# Swapping side chains on a nanobody against a bacterial DUF3775 protein

Let's begin with the surface that our binder covered. It belonged to a bacterial DUF3775 domain-containing protein, and it was built mostly of helices, with a few loop residues between them. Leucines and alanines made much of it greasy, and polar and charged side chains lay among them.

Here is the target: MRDELLPFLAENDPDARFLNAHFSTDPEETGAELDRRTARELQALAADLHPRSLHALAWRYRHGDDVPADHAKFKDLLAAAALLGNKPARQDLAHILERDLGLSGLGKRFPRNEDE

And here is the starting nanobody: EVQLLESGGGLVQPGGSLRLSCAASGRTFSIYGIGWFRQAPGKGREFVATINSNGSSTYYGDSVKGRFTISRDNSKNTAYLQMNSLRAEDTAVYYCAALLILLLGGDIEGLRTYWGQGTQVTVSS

Here is the predicted structure of the unmutated complex.
């Protein structure tokens, strides 16, 4: 439950912040306002290089969930999450490369370099 | 843009320790997260550790957790990797990388990665 997060939130634990970003704490907040706040919290965590948030945010950009859909941001964020050791992101990238046949059409394997 | 230079590599016996440094020049170091990566001959590049821009969060690869510690000193524009209890399988070229995610109005505006040239670590009897 959210109350179990409170000691970790007091310490600014990024995993606790990730989980807490999805809780409604204001009874006057609409579902749409909550969704926008959740997306904003994920963006802040991602900017702080939290690997789980980078991965979650990548998929939000893939689908346009409370952000405009943007496949370039999806791929960049997914690659960053994989680079920083997020195993689901590494699996996602491996699946994308397998689907695209020949695979070198994307240029580089992870970790990615700036030469794209 | 930031330029990165790794140092502190060398030859060490198993069980020994080394401290790698990643010195930054150019842009403001304190806005970048820093990561350490390694590549052994014939293998892909492996994630070792990351530290965020103010040093409050660190993450480690499973193979080094408990043995390696990442740190940074923003006043010296330098990040460090303390490597203890070294093993032969830690032999690799170690690279540091600077990572920047820019927000504008709470939205992702840029994602940049800058790589150093690498420093060799060899763990051998």

Residues are numbered sequentially along each chain, without an antibody numbering scheme. Nothing here was measured: the structures were predicted, and every verdict on binding came from a model's assessment of the interface.

At the start, the nanobody's CDR2 loop met the target between Asp48 and Pro51, while its long CDR3 reached from Gln43 across to Asp76 on the target's helices. The framework took part too, with Phe37, Phe47 and Trp115 around the target's Leu83 and Leu84, and Asp62 in a salt bridge with its Lys87.

Each candidate carried one swap in the binder and was compared with the best design up to that point, which I'll call the template.

## Thr113 to Ser

Thr113, in CDR3, only grazed the target's Glu114, and a swap to serine removed its methyl group. The candidate scored about level with the template, which stayed in place. Serine found no lasting contact, so this position probably contributed little.

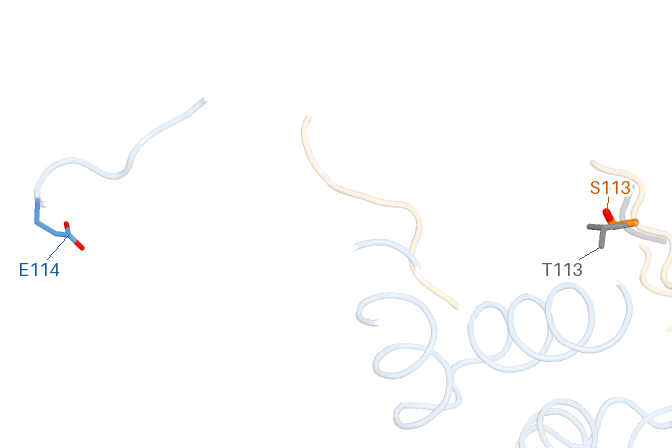
Thr113 to Ser near the target's Glu114, with the old side chain in gray, the new one in orange and the target residue in blue. Only one of the repeated predictions is pictured each time, with dashes for its possible hydrogen bonds; the text follows the consensus of the predictions, so the two can differ.

## Asn52 to Phe

Asn52, in CDR2, rested against the target's Asp48 and made a hydrogen bond to it. With phenylalanine there, the nanobody was predicted to bind far worse, and the swap was dropped. The model could no longer place the binder reliably, leaving no new contacts to read. Plausibly, the ring was too bulky, and it could not replace the amide's hydrogen bond.

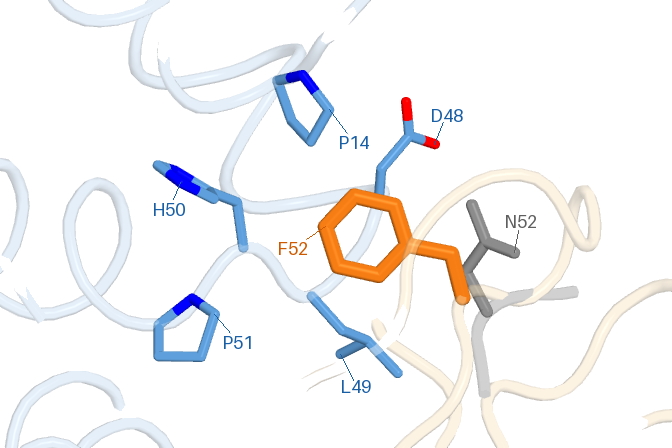
Asn52 to Phe, with the target's Pro14 and Asp48 through Pro51.

## Asp107 to Ser

In CDR3, serine replaced Asp107, which had hydrogen-bonded to the target's Gln43 and Tyr61. Predicted binding hardly moved, so the template kept its aspartate. Serine only brushed those two residues and Lys73, but the backbone of the binder's Ile108 picked up a hydrogen bond to Gln43, which may have offset the loss.

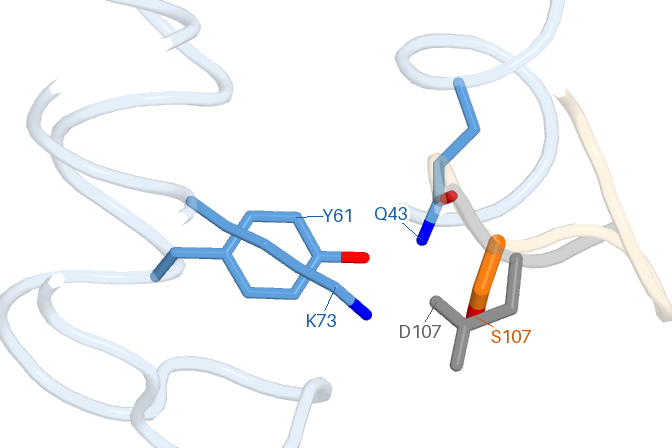
Asp107 to Ser among the target's Gln43, Tyr61 and Lys73.

## Gly33 to Tyr

Gly33, in CDR1, lay just within reach of the target's Leu49, and this candidate put a tyrosine there. By the model, it was far less likely to bind, and glycine stayed. No dependable arrangement of the complex emerged. Since glycine has no side chain, the likely explanation is that a large ring had nowhere to go.

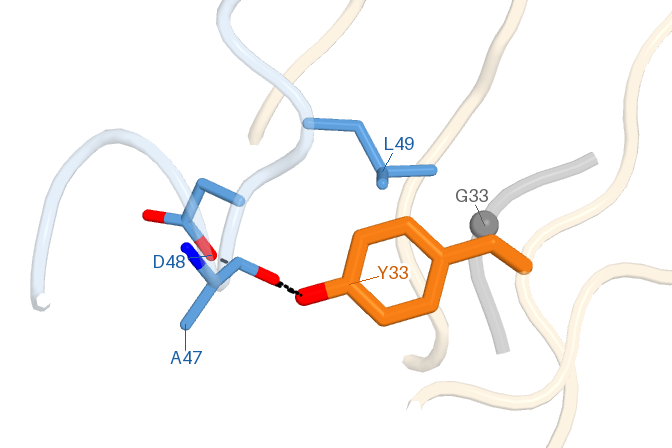
Gly33 to Tyr beside the target's Ala47, Asp48 and Leu49.

## Leu99 to Trp

Leu99, near the start of CDR3, leaned on that same target residue, Leu49. Swapping it for tryptophan was predicted to destabilize the complex severely, and the template was unchanged. The binder's placement again became uncertain. Both side chains are hydrophobic, so I suspect that size and shape were the trouble.

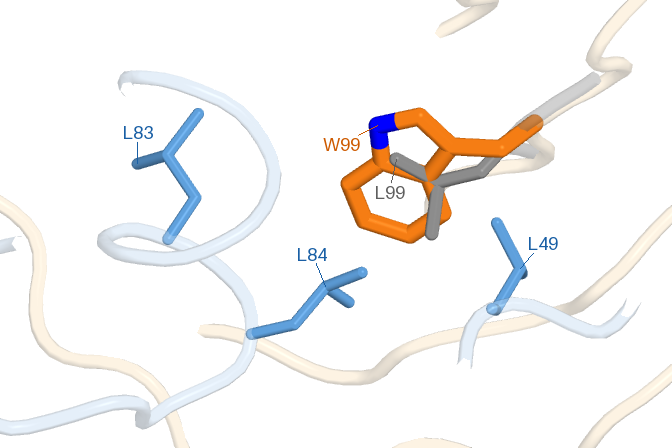
Leu99 to Trp, with the target's Leu49, Leu83 and Leu84.

## Gly105 to Gln

Glutamine went in for Gly105, a CDR3 residue with no regular partner on the target. The model saw essentially no difference, and the swap was not kept. Glutamine found no partner either. Presumably this part of the loop had room for a side chain but offered it nothing to hold.

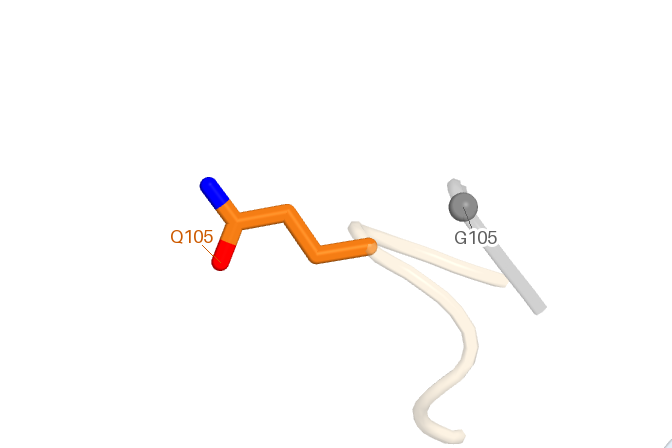
Gly105 to Gln, with no target residue near enough to draw.

## Asn52 to Tyr

Back in CDR2, Asn52 and its hydrogen bond to the target's Asp48 gave way to tyrosine, a ring with a hydroxyl group. This candidate scored below the template and was set aside. It yielded no trustworthy view of the interface. A hydroxyl can donate a hydrogen bond, but this one probably lay too far from the backbone to stand in for the short amide.

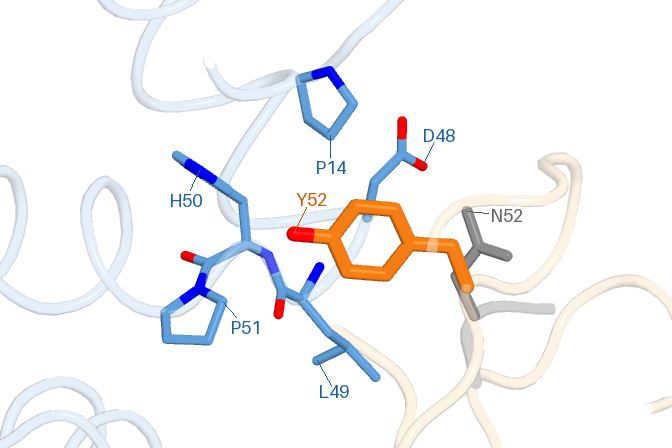
Asn52 to Tyr near the target's Pro14 and Asp48 through Pro51.

## Ile101 to Trp

Ile101, in CDR3, sat against the target's Ala47 and Leu49. A tryptophan in its place was predicted to bind worse, so isoleucine remained.

Yet the ring kept both contacts, reached the target's Leu54, Leu77 and Ala80, and hydrogen-bonded to the backbone of Ala46. Nearby, the binder's Asp107 and Ile108 gained contacts with the target's Gln43, and Ile108 met Ala46 as well. Against that, the binder's Leu103 lost the target's Ala47, and Ile108 lost Leu57. Fitting the ring may have strained the loop, but the contacts alone did not explain the result.

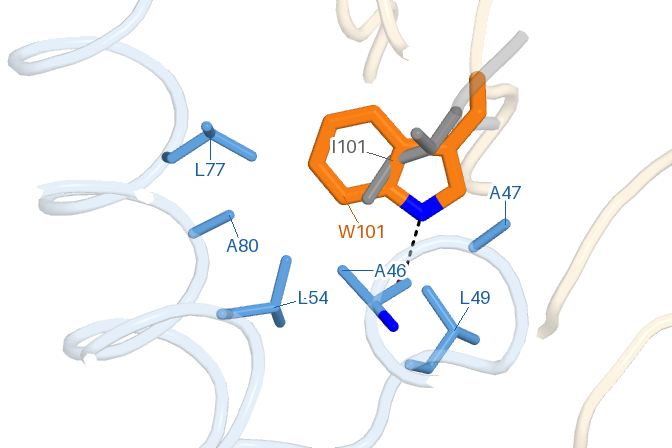
Ile101 to Trp among the target's Ala46, Ala47, Leu49, Leu54, Leu77 and Ala80.

## Asn52 to Glu

Here glutamate replaced Asn52, the neutral hydrogen-bond partner of the target's Asp48. The model judged the candidate less likely to bind, and it went no further. Its position on the target was unresolved. Two neighboring acids may have repelled each other, though extra length and the missing amide could have been enough.

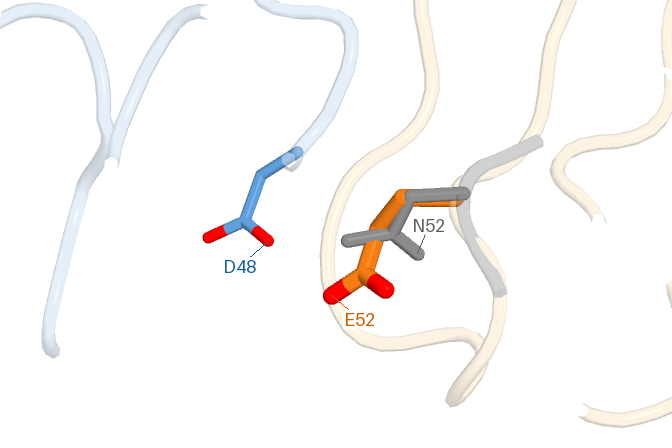
Asn52 to Glu next to the target's Asp48.

## Asn52 to Arg

Arginine brought a positive charge to the spot where Asn52 had bonded to the target's Asp48. The swap was predicted to destabilize the complex and was discarded. The modelled structure was too uncertain to establish any salt bridge. With aromatic, acidic and basic replacements all falling short, the simplest inference was that this position needed asparagine's compact size and bonding geometry.

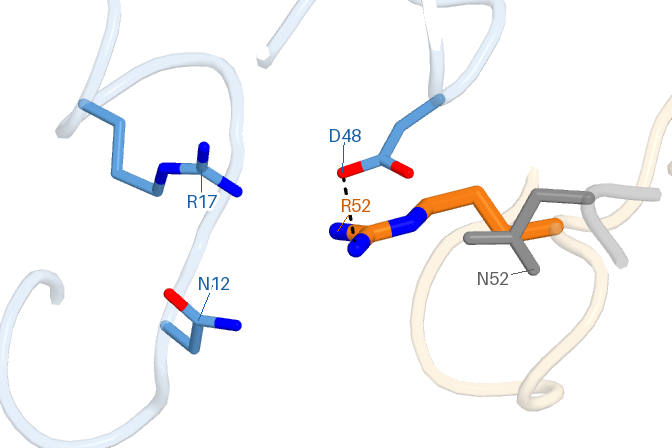
Asn52 to Arg, with the target's Asn12, Arg17 and Asp48.

## Leu111 to Pro

Leu111, late in CDR3, lay against Asp76 on a target helix. With proline there, the nanobody was predicted to bind better, and this candidate became the template.

Proline held on to Asp76 and added the target's Leu77 and Ala80. The target's Gln43 traded its hydrogen bond with the binder's Asp107 for one with the Gly106 backbone, while the binder's Leu103 came away from Ala47. The compact ring probably fitted the helix more closely, and its restricted backbone may have steadied the loop.

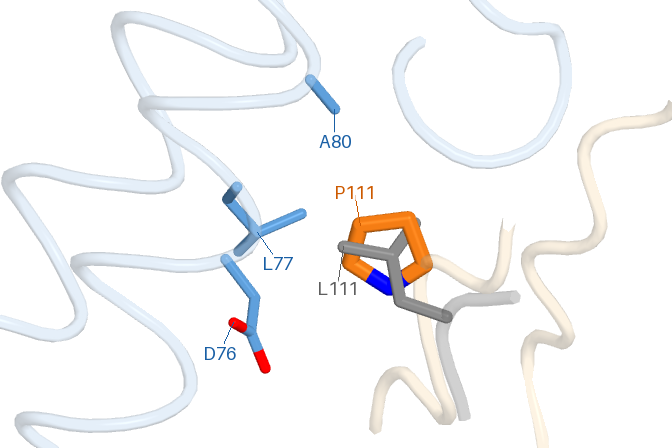
Leu111 to Pro beside the target's Asp76, Leu77 and Ala80.

## Ser57 to Trp

Ser57, in CDR2, made only glancing contact with the target's Pro14. The swap to tryptophan scored above the template and was carried forward alongside Pro111. The new ring lay against the target's Pro14 and Asp48 and gave a hydrogen bond to the Asp48 backbone. It seems to have covered surface that serine had left open, using both its broad face and its ring NH.

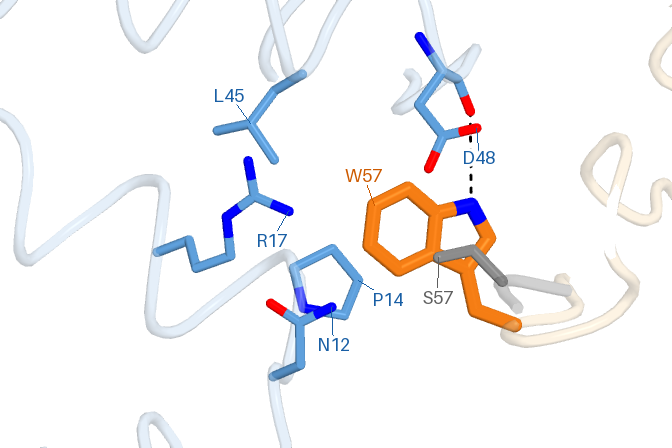
Ser57 to Trp, with the target's Asn12, Pro14, Arg17, Leu45 and Asp48.

## Gly110 to Ser

Gly110, in CDR3, had no consistent contact with the target, and this candidate made it a serine. The prediction was about the same as for the template, so glycine was retained. Serine did touch the target's Asp76 and hydrogen-bond to it, and the binder's Ile108 gained contacts with the target's Ala46, Ala47 and Tyr61. Why these brought no benefit was unclear; perhaps the new bond merely replaced one to water.

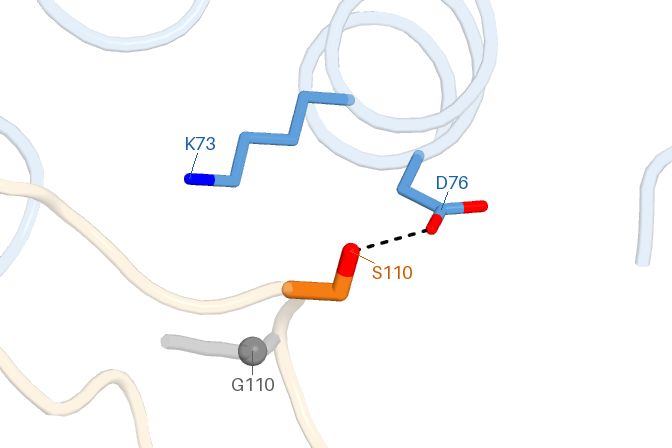
Gly110 to Ser near the target's Lys73 and Asp76.

## Tyr59 to Trp

In the current template, Tyr59 of CDR2 rested on the target's His50 and Pro51 and hydrogen-bonded to His50. Tryptophan made the nanobody more likely to bind, by the model, and it joined the template.

The bond to His50 disappeared, but the larger ring spanned the target's Leu49, His50 and Pro51. The binder's Trp57 also gained a hydrogen bond to the backbone of the target's Asn12. Broader coverage and a better-seated neighbor apparently outweighed the lost bond.

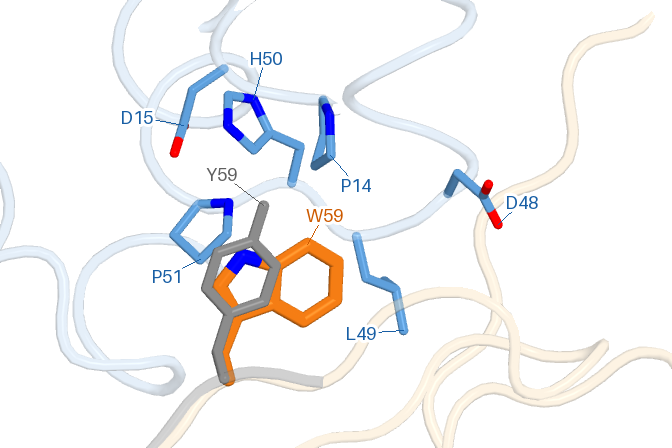
Tyr59 to Trp, with the target's Pro14, Asp15 and Asp48 through Pro51.

## Trp59 to Pro

That Trp59, spread over the target's Leu49, His50 and Pro51, was then swapped for proline. The candidate scored below the template, and tryptophan stayed. Proline made no sustained contact. The binder's Trp57 took over the vacated patch but gave up the target's Leu45, Asp48 and Asn12, which suggested that one ring could not cover both areas.

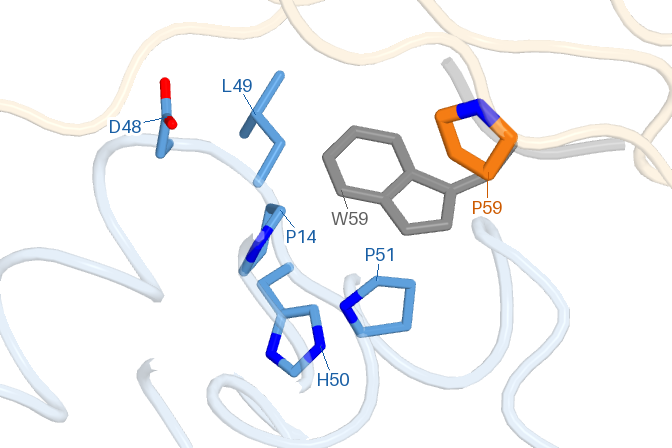
Trp59 to Pro near the target's Pro14 and Asp48 through Pro51.

## Trp57 to Leu

Trp57 covered the target's Pro14, Leu45 and Asp48 and bonded to its Asn12 backbone. Exchanging it for leucine was predicted to destabilize the complex, so the template held. Leucine still reached Pro14 and Asp48 but lost Leu45 and the hydrogen bond. Being hydrophobic was probably not enough without tryptophan's reach and ring NH.

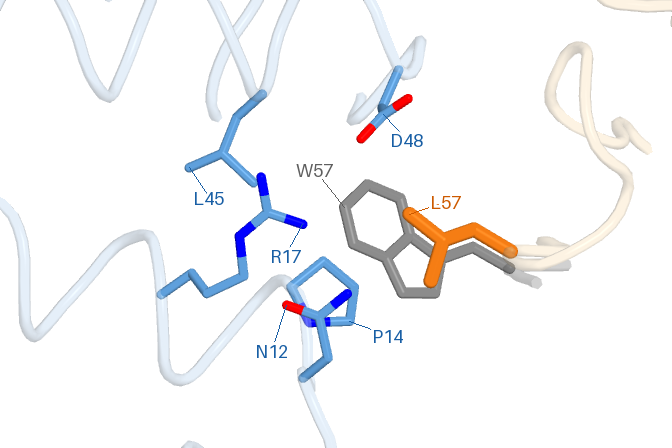
Trp57 to Leu among the target's Asn12, Pro14, Arg17, Leu45 and Asp48.

## Leu111 to Pro, Ser57 to Trp and Tyr59 to Trp together

The best design combined these three swaps. It was predicted to bind far better than the starting nanobody, and its interface was modelled with confidence.

Here is its sequence: EVQLLESGGGLVQPGGSLRLSCAASGRTFSIYGIGWFRQAPGKGREFVATINSNGSWTWYGDSVKGRFTISRDNSKNTAYLQMNSLRAEDTAVYYCAALLILLLGGDIEGPRTYWGQGTQVTVSS

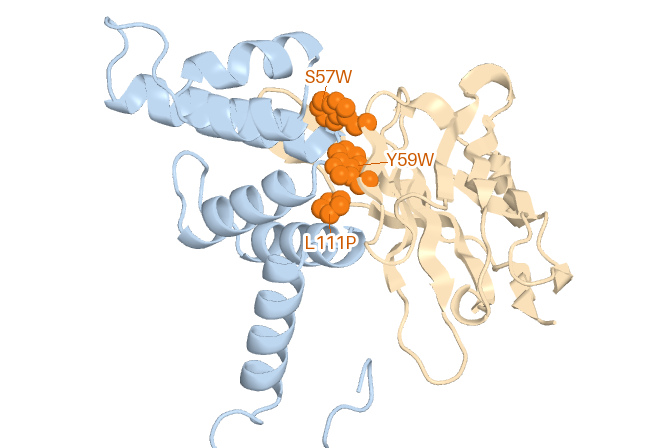
The whole final complex, with the target in pale blue, the binder in pale orange and the changed side chains as orange spheres.

So what did this target want from a binder? In CDR2, the predictions favored tryptophans at 57 and 59, covering the target around Pro14 and from Asp48 to Pro51, with a compact Asn52 bonded to Asp48. In CDR3, they favored proline at 111 against the target's Asp76, Leu77 and Ala80, and medium-sized aliphatic side chains at 99 and 101 against its Leu49.

The binder's Gly106, Asp107 and Ile108 supplied polar links to the target's Gln43, Tyr61 and Lys73, although serine was tolerated at 107. The framework aromatics over the target's Leu83 and Leu84, and the binder's Asp62 salt bridge, remained in the final interface but were never varied.

The predictions argued against large rings at binder positions 33, 99 and 101, against longer or bulkier replacements for Asn52, and against shrinking either new tryptophan. Polar swaps at 105, 110 and 113 made little difference. Overall, the model favored added bulk where target surface seemed to lie open, and the existing side chains where the fit already appeared close.